A tryptophan on a target helix is the most distinctive residue of this site, which also takes in neighbouring strands and loops rich in proline and glycine. The target is a GNAT family N-acetyltransferase from an unclassified Amycolatopsis, and the binder is a 65-residue minibinder. Every structure and outcome here is a model's prediction, not an experimental finding.

Target sequence: MTAHVELREITDANREAVCAVRVRPDQKKFVASVKKSLKEAHKKPHLSPWYRAVYADDEPVGFVMLNWAVPPGTRGVAGSYFLWRLLVGAQFQRRGYGRAALAKVIELVRADGGTELFTSYQPGKGEPWPFYRGFGFEPTGEIDDGEIVLRCALT

Starting binder: MSRRPKRKLTREDVEFFKSFIRQYYELARENGITDEREIKERIYDVLSPLLSRGDFDKLYSEAFE

Folding the sequences together gives this model.
Amino acid sequence: MTAHVELREITDANREAVCAVRVRPDQKKFVASVKKSLKEAHKKPHLSPWYRAVYADDEPVGFVMLNWAVPPGTRGVAGSYFLWRLLVGAQFQRRGYGRAALAKVIELVRADGGTELFTSYQPGKGEPWPFYRGFGFEPTGEIDDGEIVLRCALT
Amino acid sequence: MSRRPKRKLTREDVEFFKSFIRQYYELARENGITDEREIKERIYDVLSPLLSRGDFDKLYSEAFE
């Protein structure tokens, strides 16, 4: 069951369609919407936000955003590449699109010379640790604002 | 599924893992997981790339003595 996705830039032509991608209502408090994520990216250019729409079969199904190639030690970011947002629209979940999107992100980070990718998660029911484990993420020992910081070596 | 070989834990390793165990435990409880056995197994699952089961059980016990 190998899902295929494409990571596309968000332009004036597709922004409305991409912003219409929404997680389930019960997930809204755990993940920012696409619209809110784009607003945050515009407010924080110093964190080098990098984002793409996730497409399957020419249809927007998700959104991914990173801090991209920030200087080591940048306040608020673990490492230089940090997975900041990854979401898949409610009707598209459980089809492998999130996994395929992250695999593509990892390829792009490697191609840019990145040697590691960080992320974080909140422990609890429905926690995403099983998803991250499959990509080789390991805890760093840092816990930041109630979230477990993870690192994946890319070399 | 392969684990890397386990090596002897240093004093620094021991303190690192015990600190992580305590913090994770508190966060899991704050986030609504009340079953003690479930919390312990979730912590082991996260640490299993780094620790053997035997070492984890010992450090978990020591973290709360």

The binder meets the target through its first two helices and the loop between them, with helix 2 lying against the tryptophan, W129. All substitutions are in the binder. Residues numbered above 65 are the target's, and lower numbers are the binder's unless marked otherwise.

## Variant 1

Should F16→K go into the affinity-maturation round?

Result: Yes; it is predicted to boost binding, and it becomes the running best. On helix 1, F16 rests against T140 and G141, whereas lysine only grazes them. Nearby, F20 gains contact with I143. An aromatic ring seems unnecessary beside these small residues, though the contacts do not fully explain the gain.

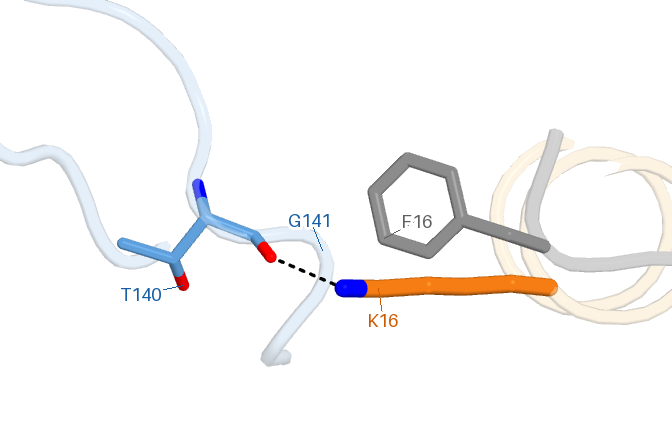
F16→K beside target T140 and G141, with the old side chain gray, the new one orange and target residues blue. Each close-up shows one of several predicted models, with close polar atoms joined by dashes; the text counts only contacts that most of the models share.

## Variant 2

Is binding diminished in the variant with K16→N, Y24→N and L47→E?

Result: Yes, predicted binding is greatly diminished, and no reliable binding mode emerges. K16 and L47 barely reach the target, but Y24, on helix 1, lies against P123 and I148 and hydrogen-bonds to E127. Asparagine lacks its ring and reach, making Y24→N the likeliest of the three causes.

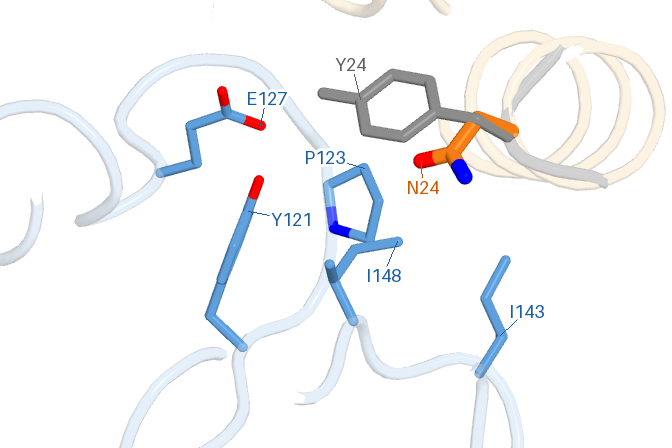
Y24→N, laid onto the earlier design's pose, with target Y121, P123, E127 and I148.

## Variant 3

Is the interaction likely to be reinforced by F20→L with E38→N?

Result: No, it is predicted to be badly undermined. F20 spreads from helix 1 across P139, G141, I143 and I148, while leucine reaches only G141. Position 38 stays clear of the target, so the lost nonpolar cover is the probable cause.

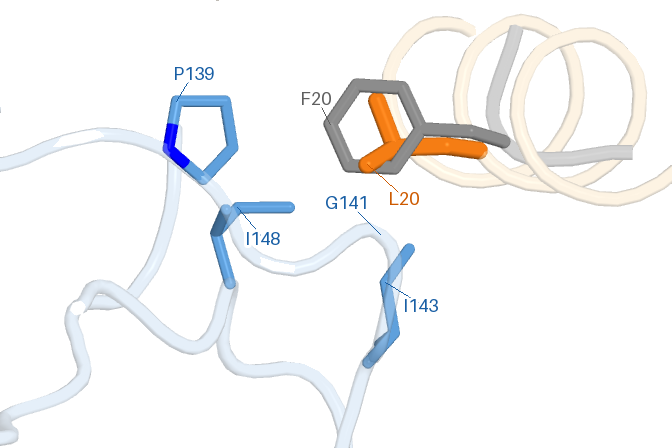
F20→L with target P139, G141, I143 and I148.

## Variant 4

Is it correct to say that the variant with D45→E and L50→K outperforms the running best?

Result: Correct; it is predicted to bind better, and both substitutions carry forward. On helix 2, D45 hydrogen-bonds to W129 and pairs with R133; E45 has only a backbone hydrogen bond to W129. K50 keeps leucine's contact with P139 and adds a salt bridge to E138, a plausible benefit of a long chain with a charged tip. Y24 also settles against Y121, and R42 engages K125. This variant cannot divide the credit.

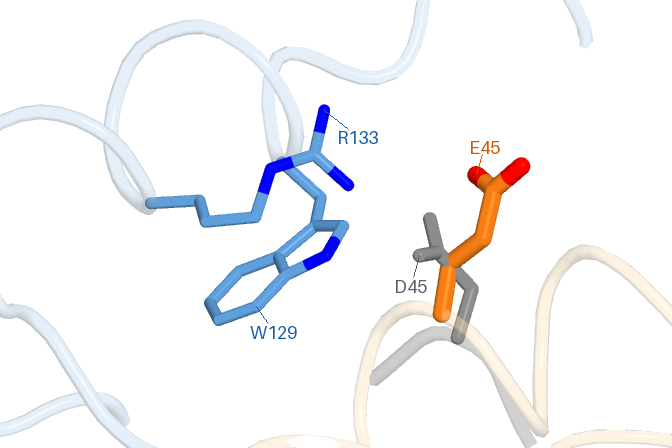
D45→E with target W129 and R133.

## Variant 5

Is binding worse or better with L27→M, I33→E and L47→V?

Result: Far worse in the prediction, which finds no dependable placement. L27, on helix 1, had nestled against P123, I143 and G146, and the loop residue I33 against G124, while L47 only brushed P139. Losing leucine's shape or adding charge to the loop could each be responsible.

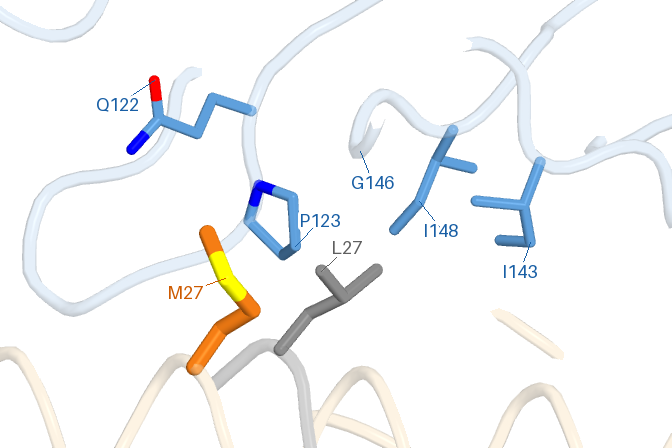
L27→M with target P123, I143 and G146.

## Variant 6

Should V46→Q and E62→K go into the next round?

Result: No; together they are predicted to weaken binding sharply. Q46, on helix 2, keeps valine's contacts with W129 and P139 and adds a hydrogen bond to Y121. However, Y24 loses its hold on Y121, and R42 its bond to the K125 backbone. With position 62 off the interface, the longer side chain at 46 probably disturbs its neighbours.

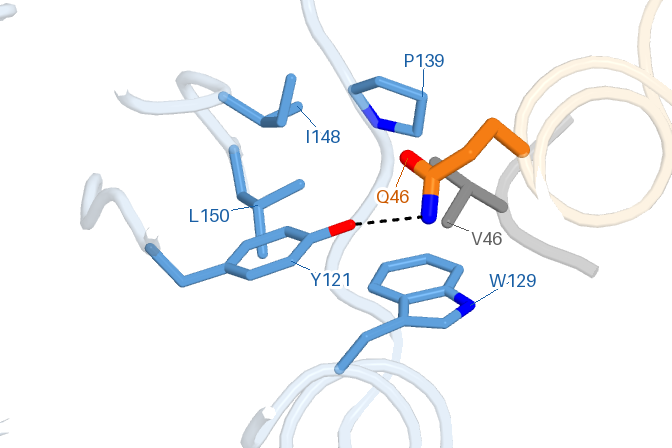
V46→Q with target Y121, W129 and P139.

## Variant 7

Is binding diminished with K6→N and I33→L?

Result: No, predicted binding is about the same, and the running best stands. Position 6 has no lasting target contact. L33 touches K125 as well as G124, but this extra reach brings no evident benefit here.

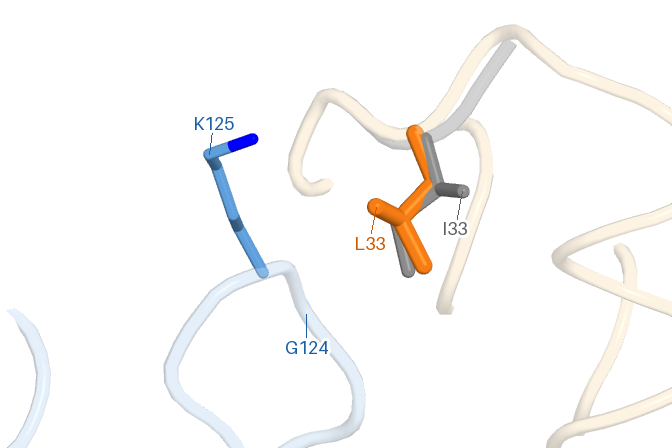
I33→L with target G124 and K125.

## Variant 8

Is the interaction likely to be reinforced by S2→R with L27→R?

Result: No, it is expected to be severely undermined, and the complex cannot be modelled with confidence. S2 lies off the interface, so suspicion falls on arginine at 27, which is long and charged where leucine fits against P123, I143 and G146.

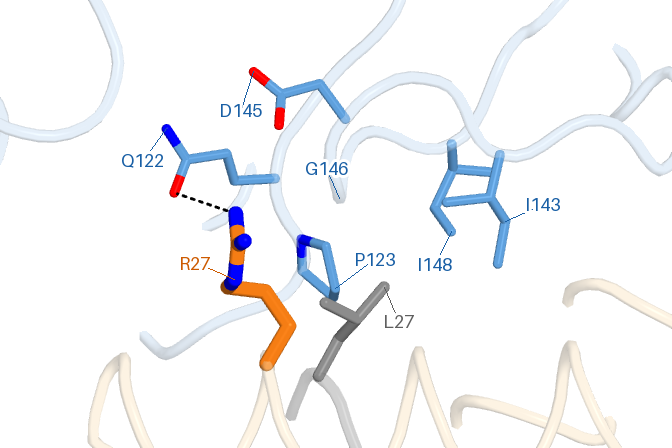
L27→R with target P123, I143 and G146.

## Variant 9

Does the variant with L27→I, G32→N and E45→D outperform the running best?

Result: No; it is predicted to underperform. I27 touches the same residues as leucine, position 32 still only skims K125, and D45 regains the R133 salt bridge. Yet Y24 loses its hydrogen bonds to Y121 and E127. Isoleucine's branching near the backbone may shift helix 1, but no substitution is isolated.

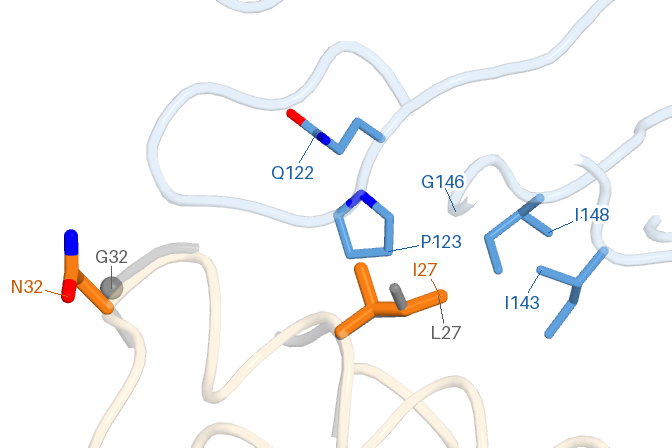
L27→I and G32→N with target P123, I143 and G146.

## Variant 10

Is binding worse or better with V46→M, P49→V and E65→R?

Result: Much worse, by prediction. M46 stretches beyond W129 and P139 to Y121 and I148, while Y24 loses Y121 and L27 loses P123, which again suggests crowding. On helix 2, proline at 49 lies against W129 and E138, whereas valine scarcely meets E138. Position 65 stays off the interface.

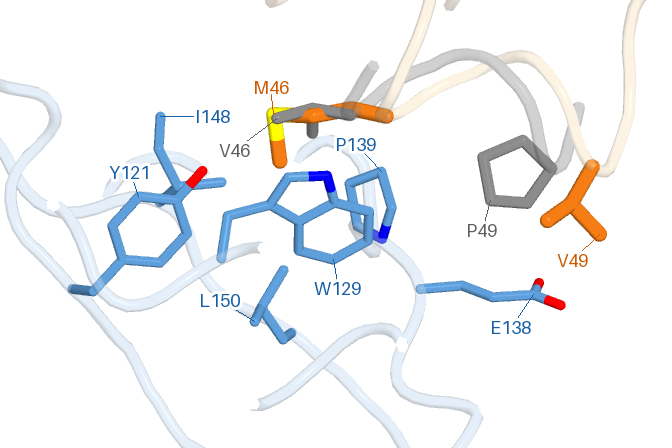
V46→M and P49→V with target Y121, W129, E138 and P139.

## Variant 11

Should S2→R, I33→L and P49→I go into the next round?

Result: Yes; they are predicted to improve binding, and all three join the running best. R2 makes no stable contact, and L33 again adds K125. I49 keeps proline's partners, W129 and E138, and may offer the tryptophan more nonpolar surface while suiting a helix better. Since variant 7 gained nothing with L33, P49→I is the likeliest contributor, though it is never tested alone.

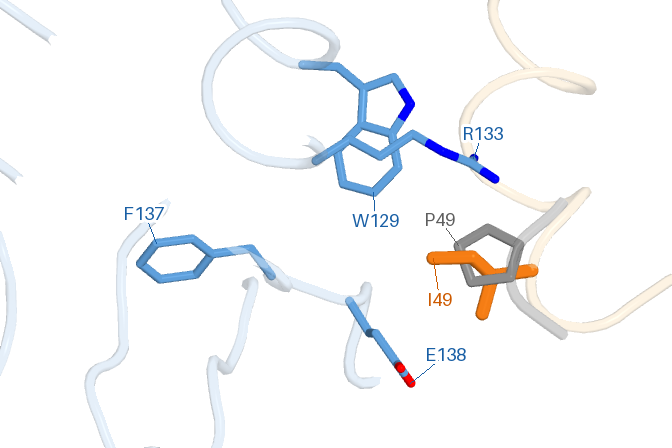
P49→I with target W129 and E138.

## Variant 12

Is binding diminished with L27→Y and V46→I?

Result: Yes, the modelled binding is drastically diminished, with no trustworthy arrangement of the complex. Both substitutions add bulk, one against P123 and G146, the other against W129 and P139. Either could prevent a close fit.

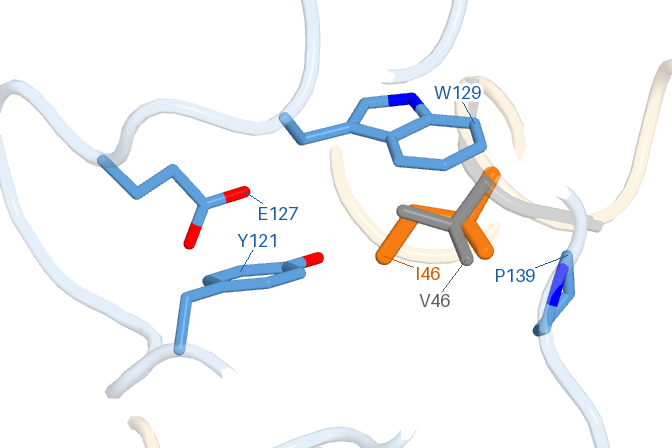
V46→I with target W129 and P139.

## Variant 13

Is the interaction likely to be reinforced by N31→H with V46→L?

Result: No, it is predicted to suffer heavily. On helix 1, H31 leans on Q122 but gives up asparagine's hydrogen bond to the P123 backbone. L46 keeps valine's partners, yet Y24 again loses Y121, and R42 no longer lies against E127. L27 gains I143, evidently without compensating. Both substitutions may contribute.

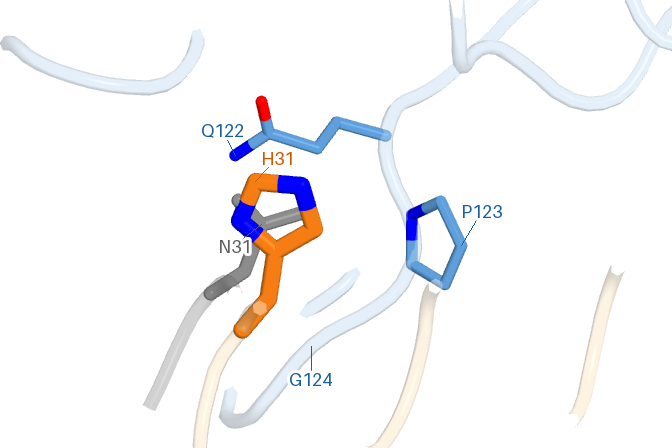
N31→H with target Q122 and P123.

## Variant 14

Does the variant with E26→A, L27→K and S48→G outperform the running best?

Result: No; its predicted binding falls far short. Position 26 is off the interface. K27 still meets P123 and G146 but brings charge to a nonpolar contact. G48 removes serine's hydrogen bond to R133 and may loosen helix 2. L33 loses K125, although N31 gains contacts with target F30 and Q122. The blame cannot be apportioned.

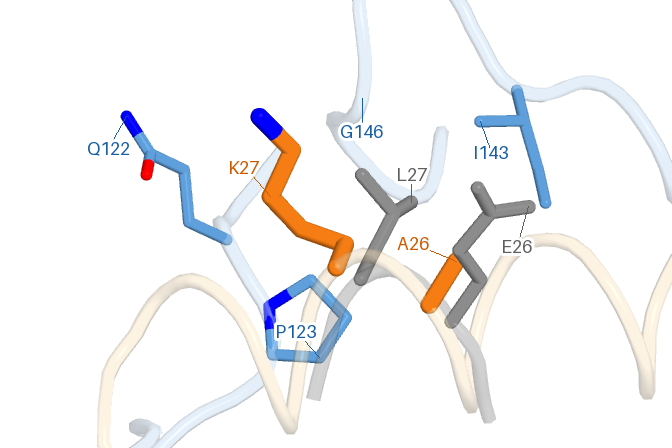
L27→K and E26→A with target P123 and G146.

## Variant 15

Is binding worse or better with L27→F?

Result: Worse, according to the model. Phenylalanine keeps P123 and G146 and adds I143, so the contacts alone do not explain the decline. With every replacement here faring worse, the position probably depends on leucine's particular shape.

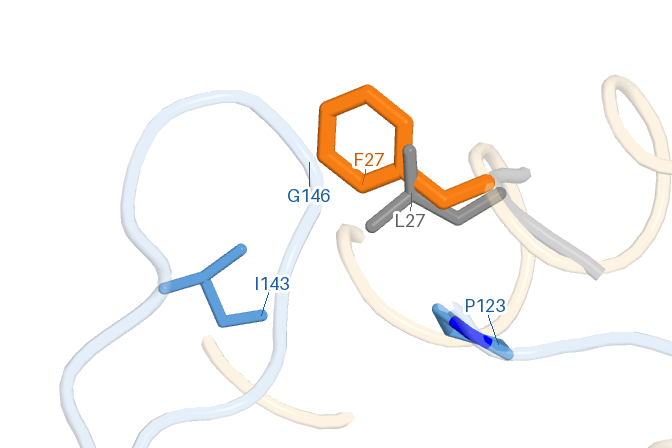
L27→F with target P123, I143 and G146.

## Variant 16

Should E45→D go into the next round?

Result: It is optional; predicted binding is essentially unaffected, and E45 stays. Aspartate hydrogen-bonds to W129 and restores the R133 salt bridge without evident gain. This suggests that L50→K drove the improvement in variant 4, and that E45→D did not cause the decline in variant 9.

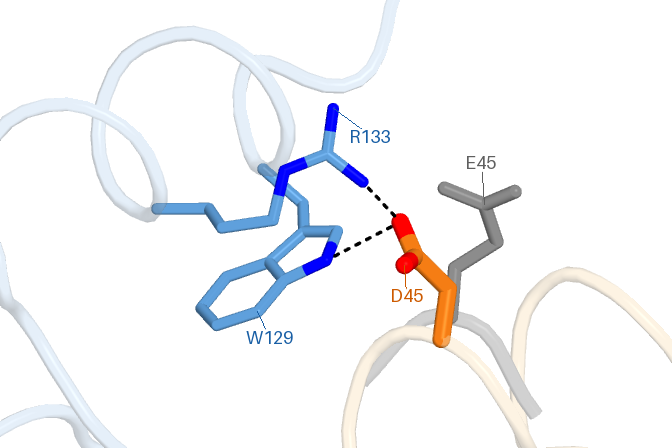
E45→D with target W129 and R133.

## Variant 17

Is binding diminished with Y24→L?

Result: Yes, it is predicted to be diminished. Leucine touches I143 and I148, but cannot hydrogen-bond to Y121 and E127, and it loses the ring's contacts with Y121 and P123. F20 loses I148, Q23 loses I143, N31 loses its bond to P123, and E45 approaches the like-charged E127. Gains between L27 and I143 and between K50 and E138 do not make up for this. Tyrosine appears to organize its neighbours.

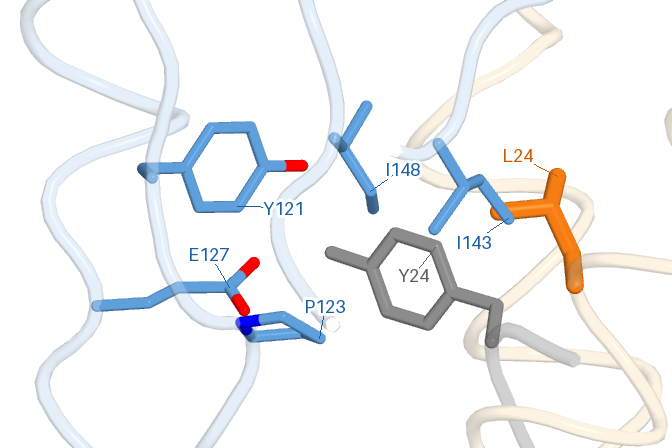
Y24→L with target Y121, P123, E127 and I148.

## The final design

The best design is variant 11, which carries S2→R, F16→K, I33→L, D45→E, P49→I and L50→K. It is predicted to bind far better than the start, with a confidently modelled interface.

Final binder: MRRRPKRKLTREDVEKFKSFIRQYYELARENGLTDEREIKERIYEVLSIKLSRGDFDKLYSEAFE

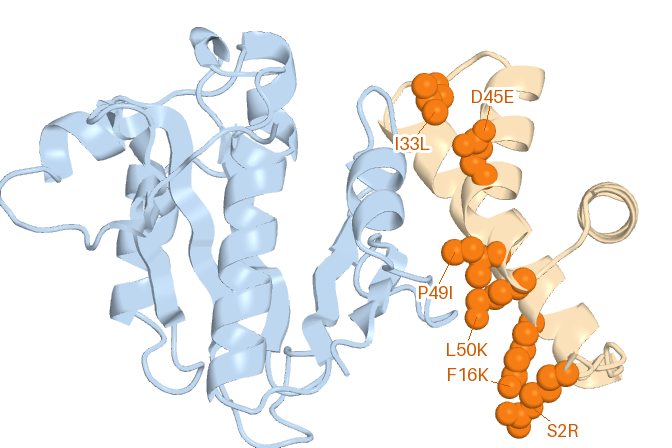
The final complex, with the target pale blue, the binder pale orange and side chains that differ from the start as orange spheres.

## What this target wants

On helix 1, the predictions favor phenylalanine at 20 over G141, I143 and I148, and tyrosine at 24, whose ring meets Y121, P123 and I148 while its hydroxyl bonds to Y121 and E127. They favor leucine at 27 against P123 and G146, asparagine at 31 for the P123 backbone, and lysine over phenylalanine at 16. In the loop, leucine or isoleucine serves at 33.

On helix 2, they favor a compact valine at 46 and, less certainly, isoleucine at 49, both against W129. Lysine suits 50 beside P139, and either acidic residue works at 45. R42, never varied, pairs with E127, and S48 bonds to R133.

The predictions argue against shrinking 20 or 24, replacing L27, or enlarging V46, although many of these changes are seen only in combination. An added contact is a poor trade when it pulls Y24 away from Y121.